The starting design was a 72-residue minibinder whose two helices lay against a largely helical surface of pyrroline-5-carboxylate reductase from Gammaproteobacteria. Every structure and binding outcome described here came from computation, and none from measurement.

Target sequence: MARYAVEQESGINNIIAAAGSSPAYFFLFMEAMQKEAQAQGFSEETARELVQQSALGAAQMVVANPQLDLETLRAQVTSKGGTTAQAIETFKDHKLPDTVSAAMRAAIKRAEEMESLF

Starting binder sequence: SDLEDLTEEQLIENLRIAAETVRELERIGRRALRAERDPETRRRQARFVQLFRDPFRELAFRLARELVRRAQ

The two are predicted to dock like this:
């Protein structure tokens, strides 16, 4: 009884953790943005603050607008023919959605492998 | 417009978030520019702050205009 319950909760927790362990994915993305800001001449500390406040603003917009899908929110901050639009097109050209999907599926697969190891 | 579907409360909350984000990015940018002596680096820094700030500032402007439109 206790072993069964622990195995069931562990399996669910591993799947939730693998699928919901996005803090590291967000940290990696912010790290990439910070490195670019440093390349533009910001100190490490200032570059981190710029990225941090931009990410916080974006996350707060998502929380404040549960009735809007994320595509709509992105469009609201993307003027046509502007610099944001160019950056978004570059992300799409480099297959960002496919990369995210592949990365998250790899994490889920690894969680499943760890359960089968015992 | 897509903002026409938001309630007044939602418009106000979104405006607060966007405006505060602009304020913080501008504060950080001004501090960095005061600390940087190289004019070329200062120019790149200023442009990079604009890239971070402008989406929020443009959204804040649109939100404020919609609130004003509804008050008329």
């Amino acid at each position: 009884m206790a072993r069964y319950a622990v195995e069931q909760e562990s399996g669910i927790n591993n799947i939730i953790a693998a699928a919901g362990s996005s803090p590291a994915y967000f940290f990696l993305f912010m790290e990439a943005m910070q490195k670019e800001a440093q390349a533009q001449g910001f100190s490490e500390e200032t570059a981190r603050e710029l990225v941090q406040q931009s990410a916080l603003g974006a996350a707060q917009m998502v929380v404040a607008n549960p009735q809007l899908d994320l595509e709509t929110l992105r469009a609201q901050v993307t003027s046509k023919g502007g610099t944001t639009a160019q950056a978004i097109e570059t992300f799409k050209d480099h297959k960002l959605p496919d990369t995210v999907s592949a990365a998250m599926r790899a994490a889920i697969k690894r969680a499943e492998e760890m359960e089968s190891l015992f | 417009s897509d903002l026409e579907d938001l309630t007044e409360e939602q418009l106000i909350e979104n405006l607060r978030i966007a405006a505060e984000t602009v304020r913080e990015l501008e504060r950080i940018g001004r501090r960095a520019l005061r600390a940087e002596r190289d004019p070329e680096t200062r120019r790149r820094q200023a442009r990079f702050v604009q890239l971070f700030r402008d989406p929020f500032r443009e959204l804040a402007f649109r939100l404020a205009r919609e609130l004003v439109r509804r008050a008329q």

The binder's first helix ran from a hydrogen bond between its N14 and target N65, through packing by I17, T21, L25 and I28, to a salt bridge between its R31 and target E49. The second helix set F48, F52 and F56 against the target, and its R62 hydrogen-bonded to the backbone of target Q76. Each candidate was made from, and compared with, the best design so far, called the template.

The first candidate carried E24R, and its predicted binding held steady. In the first helix, the glutamate had rested against target Q53. Arginine kept that contact and added a hydrogen bond to the same residue. Such a bond may be worth little when water can satisfy both partners, and the template kept E24.

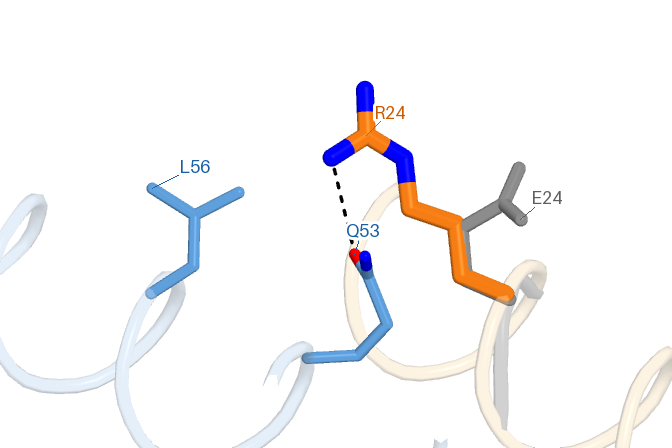
E24R beside target Q53 and L56, with the old side chain in gray, the new one in orange and the target residues in blue. Throughout, dashed lines are the polar contacts of just the one model drawn; the text counts only contacts that most of the models share.

In models of the complex, the T41I variant bound as favorably as the template. Threonine and isoleucine both met target G41 from the second helix, so the more hydrophobic side chain found no new partner. A hydrogen bond appeared elsewhere, between binder E58 and target S79, without evident benefit. The mutation was dropped.

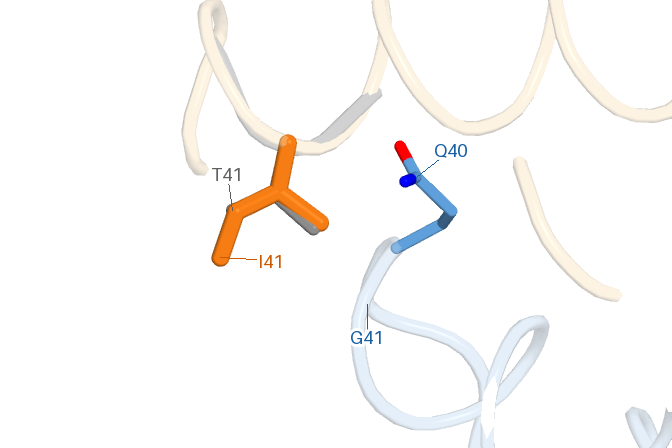
Binder mutation T41I near target Q40 and G41.

As far as predicted binding went, R44H+Q45W+P55T was detrimental. In the template's second helix, R44 grazed target Q40, Q45 lay against target G41 and F42 and hydrogen-bonded to the G41 backbone, and P55 rested on target V77. The candidate could not be placed reliably on the target, leaving its contacts unknown. Tryptophan may have been too bulky beside the target loop, but no single mutation could be blamed, and all were discarded.

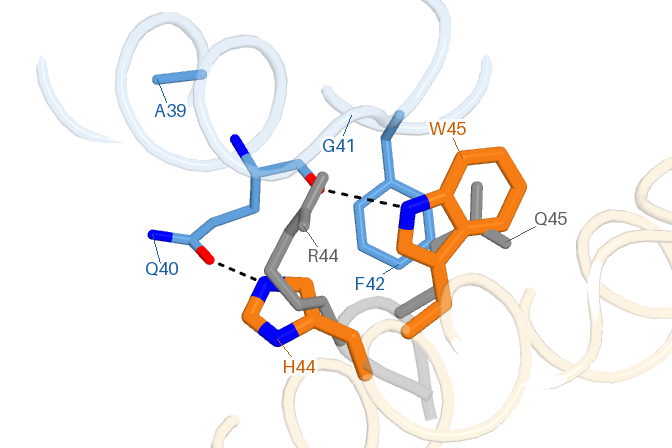
Q45W and R44H with target A39, Q40, G41 and F42.

D2A was evaluated next, and this binder was predicted to bind as strongly as the template. The aspartate, in the binder's N-terminal loop, had leaned on target Q76, whereas alanine only brushed target T72 and Q76. The aspartate's contact apparently contributed little. The template stayed as it was.

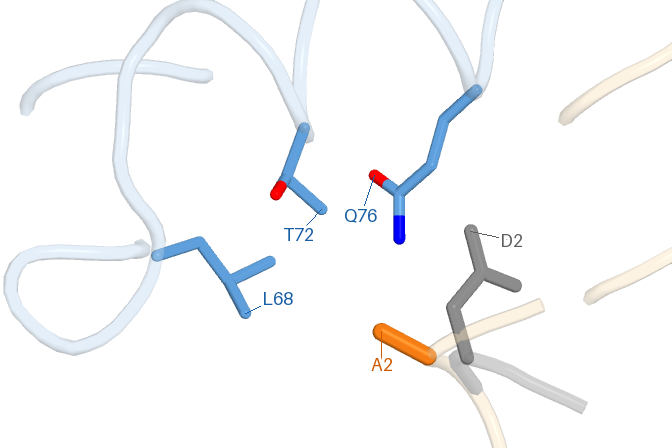
D2A with target L68, T72 and Q76.

Set against the template, L3F matched it in computed binding. Leucine at this loop position made only glancing contact with target Q76, and phenylalanine did the same. The larger ring engaged no further target residue, and the mutation was not adopted.

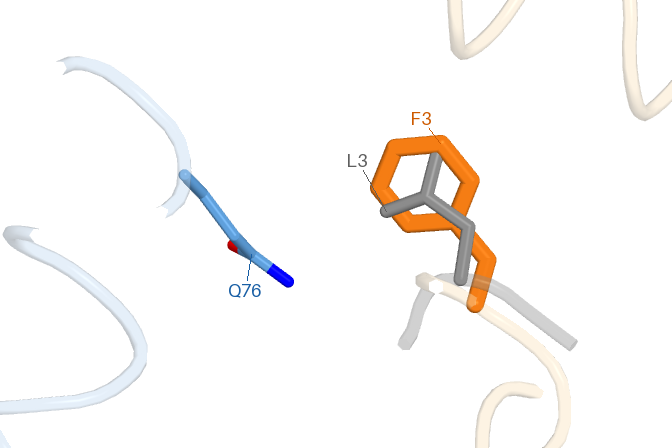
Binder mutation L3F beside target Q76.

For D2A+D38S, the predicted consequence was unchanged binding. Alanine again gave up the packing against target Q76, this time skimming target L68, T72 and Q76. Position 38, in the loop between the binder's helices, had no lasting target contact as either residue. Binder E58 gained a hydrogen bond to target S79. Removing both negative charges seemed to matter little, and the starting design remained the template.

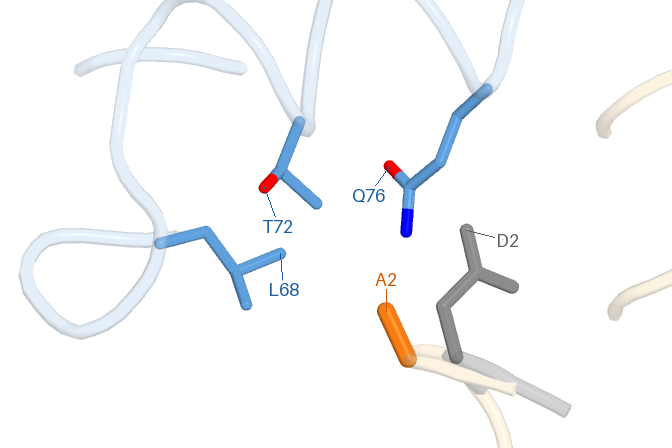
The D2A mutation of D2A+D38S, with target L68, T72 and Q76.

Modelled with the target, the F48G variant bound about as favorably as the template. The ring had reached from the second helix to target E36, A37, Q40 and F42, while glycine scarcely met F42. Binder F52 also lost its contact with target M33, and binder E58 gained a hydrogen bond to target S79. The contacts did not explain why so much packing could be lost at no clear cost. F48 was retained.

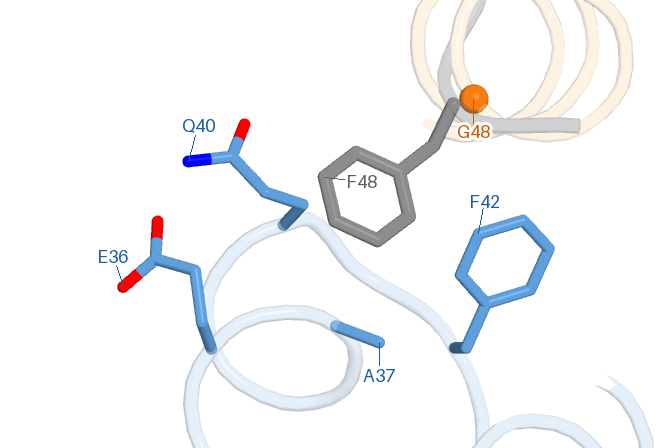
F48G with target E36, A37, Q40 and F42.

For predicted binding to the target, Q45M+E58Y was beneficial. Both positions lay in the second helix. Methionine gave up the hydrogen bond to the backbone of target G41 but still lay against G41 and F42. Where E58 had hardly reached target S79, tyrosine spread across target Q76, V77, T78 and S79. Elsewhere, binder L25 and R44 picked up target Q53 and Q40, respectively, and binder T41 left target G41. The broad aromatic contact was a plausible source of the gain, although the pair did not separate the two contributions. This candidate became the template.

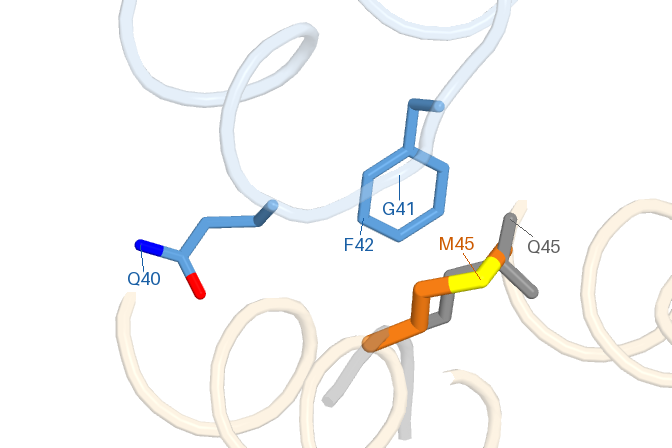
The Q45M mutation of Q45M+E58Y, with target Q40, G41 and F42.

On evaluation, R31G+R62L was predicted to bind more weakly than the template. Glycine in the first helix removed the salt bridge to target E49. Leucine in the second could not hydrogen-bond to the backbone of target Q76 through its side chain, and only grazed that residue. Either polar loss could have mattered, as could glycine's tendency to loosen a helix. Both arginines were kept.

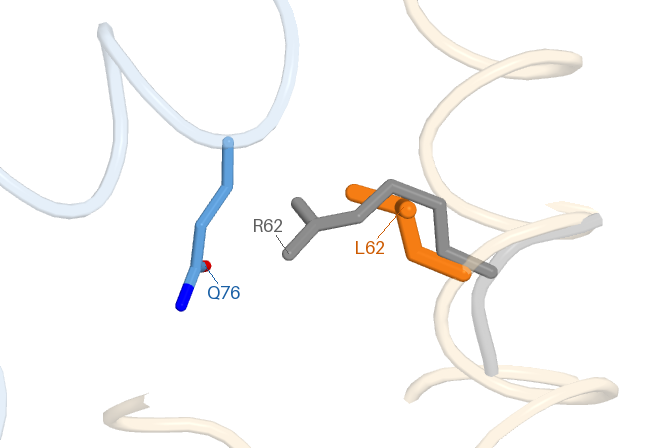
The R62L mutation of R31G+R62L, beside target Q76.

The set M45F+F56L+Y58N underperformed the template in computed binding. Phenylalanine at 45 still met target G41 and F42. Leucine at 56, however, lost the ring's seat on target S54, G57 and A58 and merely brushed target V77, while asparagine at 58 kept only a faint contact with target S79. Binder L25 and L59 also parted from target Q53 and M61, respectively. Thinner packing along the second helix was a likely cause, though it could not be assigned to one mutation. The set was rejected.

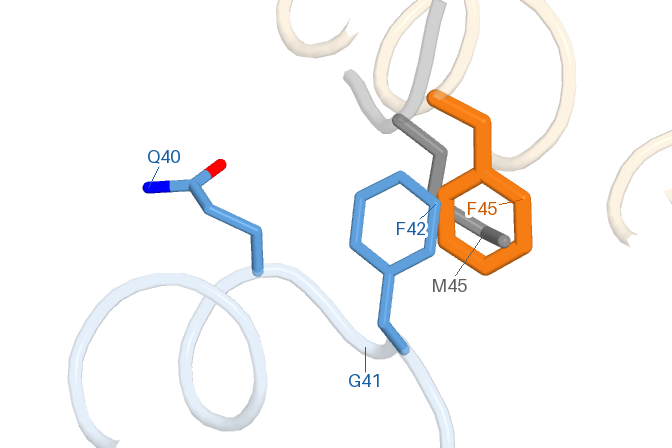
The M45F mutation of M45F+F56L+Y58N, with target Q40, G41 and F42.

With F52L, predicted binding improved. From the second helix, phenylalanine had contacted target M33, L50, V51 and S54, of which leucine kept only L50. Binder L6 gained contact with target L68, and binder P55 with target T84, while binder I28, R44 and L51 lost target Q53, Q40 and T83, respectively. The smaller side chain may have relieved crowding and let the helices settle differently. F52L was carried forward.

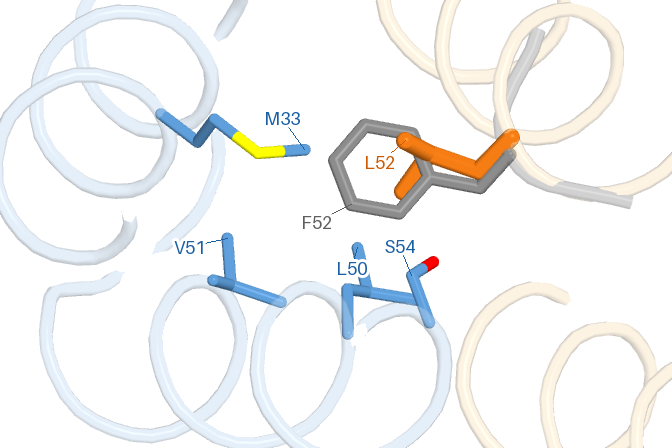
F52L with target M33, L50, V51 and S54.

In the modelled complex, the L52Y variant bound far less favorably than the template. Tyrosine reached beyond target L50 to M33, V51 and S54, as phenylalanine had. Binder I28 and R44 returned to target Q53 and Q40, with R44 adding a backbone hydrogen bond, and binder P55 left target T84. Both aromatic residues had thus fared worse than leucine, suggesting that a ring fitted poorly here. Burying a hydroxyl among mostly nonpolar groups may have added to the cost. L52 stayed.

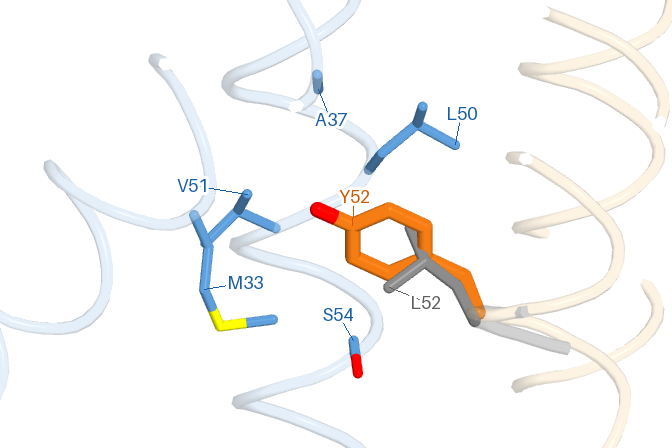
L52Y with target M33, A37, L50, V51 and S54.

Where predicted binding was concerned, E26S was beneficial. Neither glutamate nor serine at this first-helix position made persistent contact with the target, and the only interface change was that binder P55 lost target T84. The contacts therefore offered no explanation, although an indirect effect on the binder's charge or shape was possible. S26 joined the template.

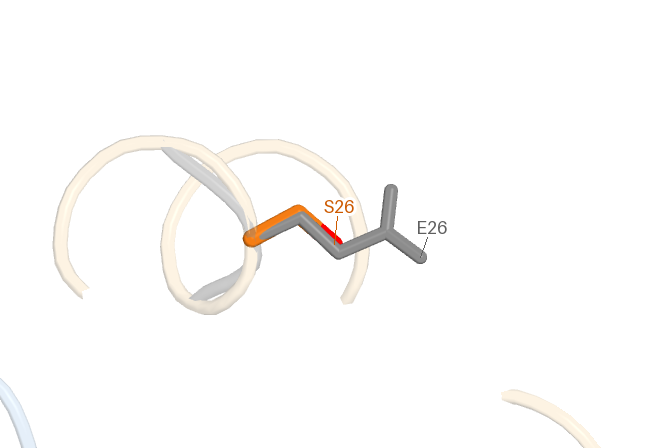
Binder mutation E26S, with no target residue near enough to be drawn.

L3F+T7P+F61R was evaluated and predicted to bind more strongly than the template. In the N-terminal loop, phenylalanine rested on target Q76, as leucine by then did. Neither loop position 7 nor second-helix position 61 held a target contact before or after. Binder L6, however, gained packing against target Q67, and binder Q10 formed hydrogen bonds to target N65 and the backbone of target A64. Proline may have organized the approach to the first helix, but its role was not isolated, and L3F alone had been neutral in the starting design. All three mutations were carried forward.

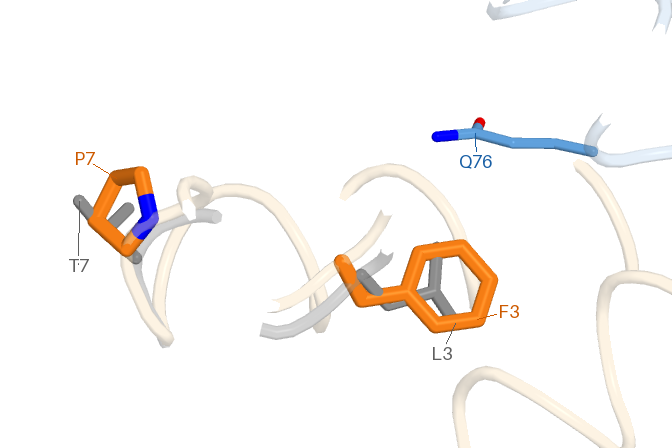
L3F and T7P, shown with target Q76.

Compared with the template, Y58Q fell short in computed binding. Tyrosine had covered target Q76, V77, T78 and S79, whereas glutamine only skimmed V77 and S79. This single mutation isolated the value of the tyrosine, whose flat ring probably offered that stretch a packing surface that a flexible polar side chain could not. Y58 was retained.

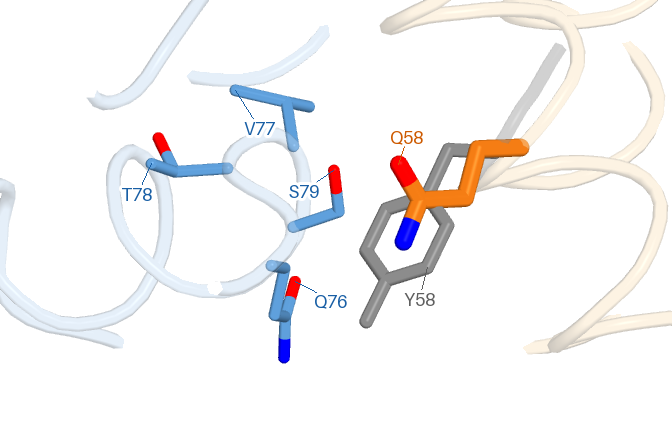
Y58Q with target Q76, V77, T78 and S79.

The predicted consequence of M45V was much poorer binding. Valine still contacted target G41 and F42, and binder R44 even gained packing and a backbone hydrogen bond at target Q40, so the contacts did not account for the loss. Methionine's long, flexible chain may have fitted the target loop more closely than a short, β-branched one, which is also less suited to a helix. The template kept M45.

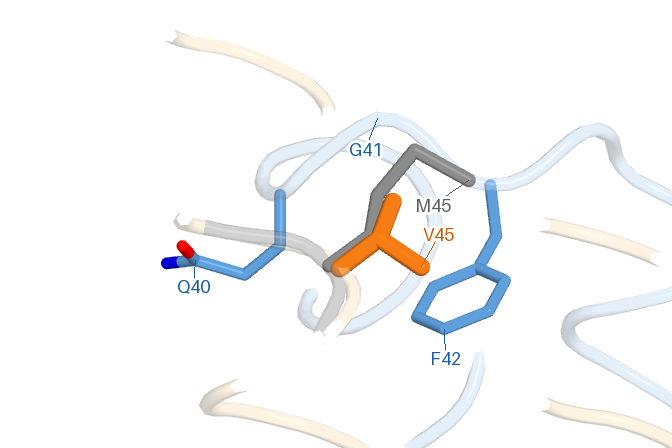
M45V with target Q40, G41 and F42.

In models with the target, the D2A+R62I variant bound less favorably than the template. Alanine settled against target Q76, which D2 only grazed in this template, but isoleucine lost the hydrogen bond to that residue's backbone. Binder F3 gained target L68 and binder Q10 hydrogen-bonded to target Q67, while binder L6 and T21 lost target L68 and G57, respectively. Since D2A had been neutral in the starting design, the loss of R62 was the likelier cause. Neither mutation was adopted.

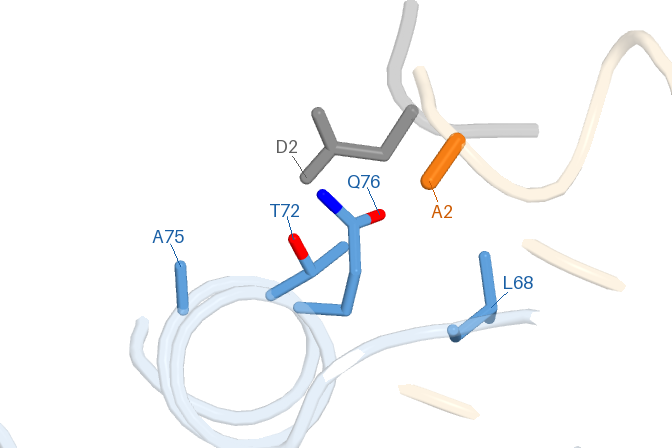
The D2A mutation of D2A+R62I, with target L68, T72, A75 and Q76.

The best design overall carried L3F+T7P+E26S+Q45M+F52L+E58Y+F61R. It was predicted to bind far better than the starting design, and its interface was modelled with confidence.

Final binder sequence: SDFEDLPEEQLIENLRIAAETVRELSRIGRRALRAERDPETRRRMARFVQLLRDPFRYLARRLARELVRRAQ

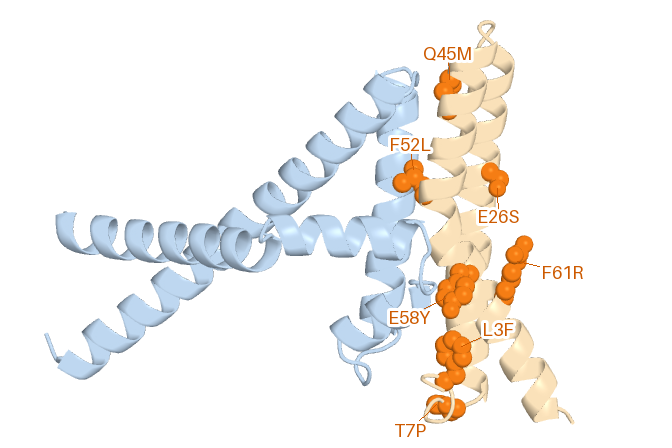
The whole final complex, with the target in pale blue, the binder in pale orange and the side chains that differ from the start as orange spheres.

Against this target, the predictions favored a mostly nonpolar binder face with polar contacts toward its ends. Binder I17, T21, L25 and I28 followed the target helix from E49 to M61, joined by binder F56 over target S54, G57 and A58. The clearest preferences lay in the second helix: flexible methionine at 45 against target G41 and F42, moderately sized leucine at 52 against target L50, and broad tyrosine at 58 across target Q76 to S79. Evidence from combined mutations also supported keeping F56, R62 for the backbone of target Q76 and, less certainly, R31 for target E49. Serine at 26 and the F3, P7 and R61 combination were favored, perhaps indirectly.

The predictions disfavored an aromatic ring at binder position 52, valine at 45 and glutamine at 58. They also gave little weight to contact for its own sake: an added hydrogen bond at 24 and the removal of the ring at 48 each left modelled binding about the same, while at 52 the side chain that touched less of the target was preferred.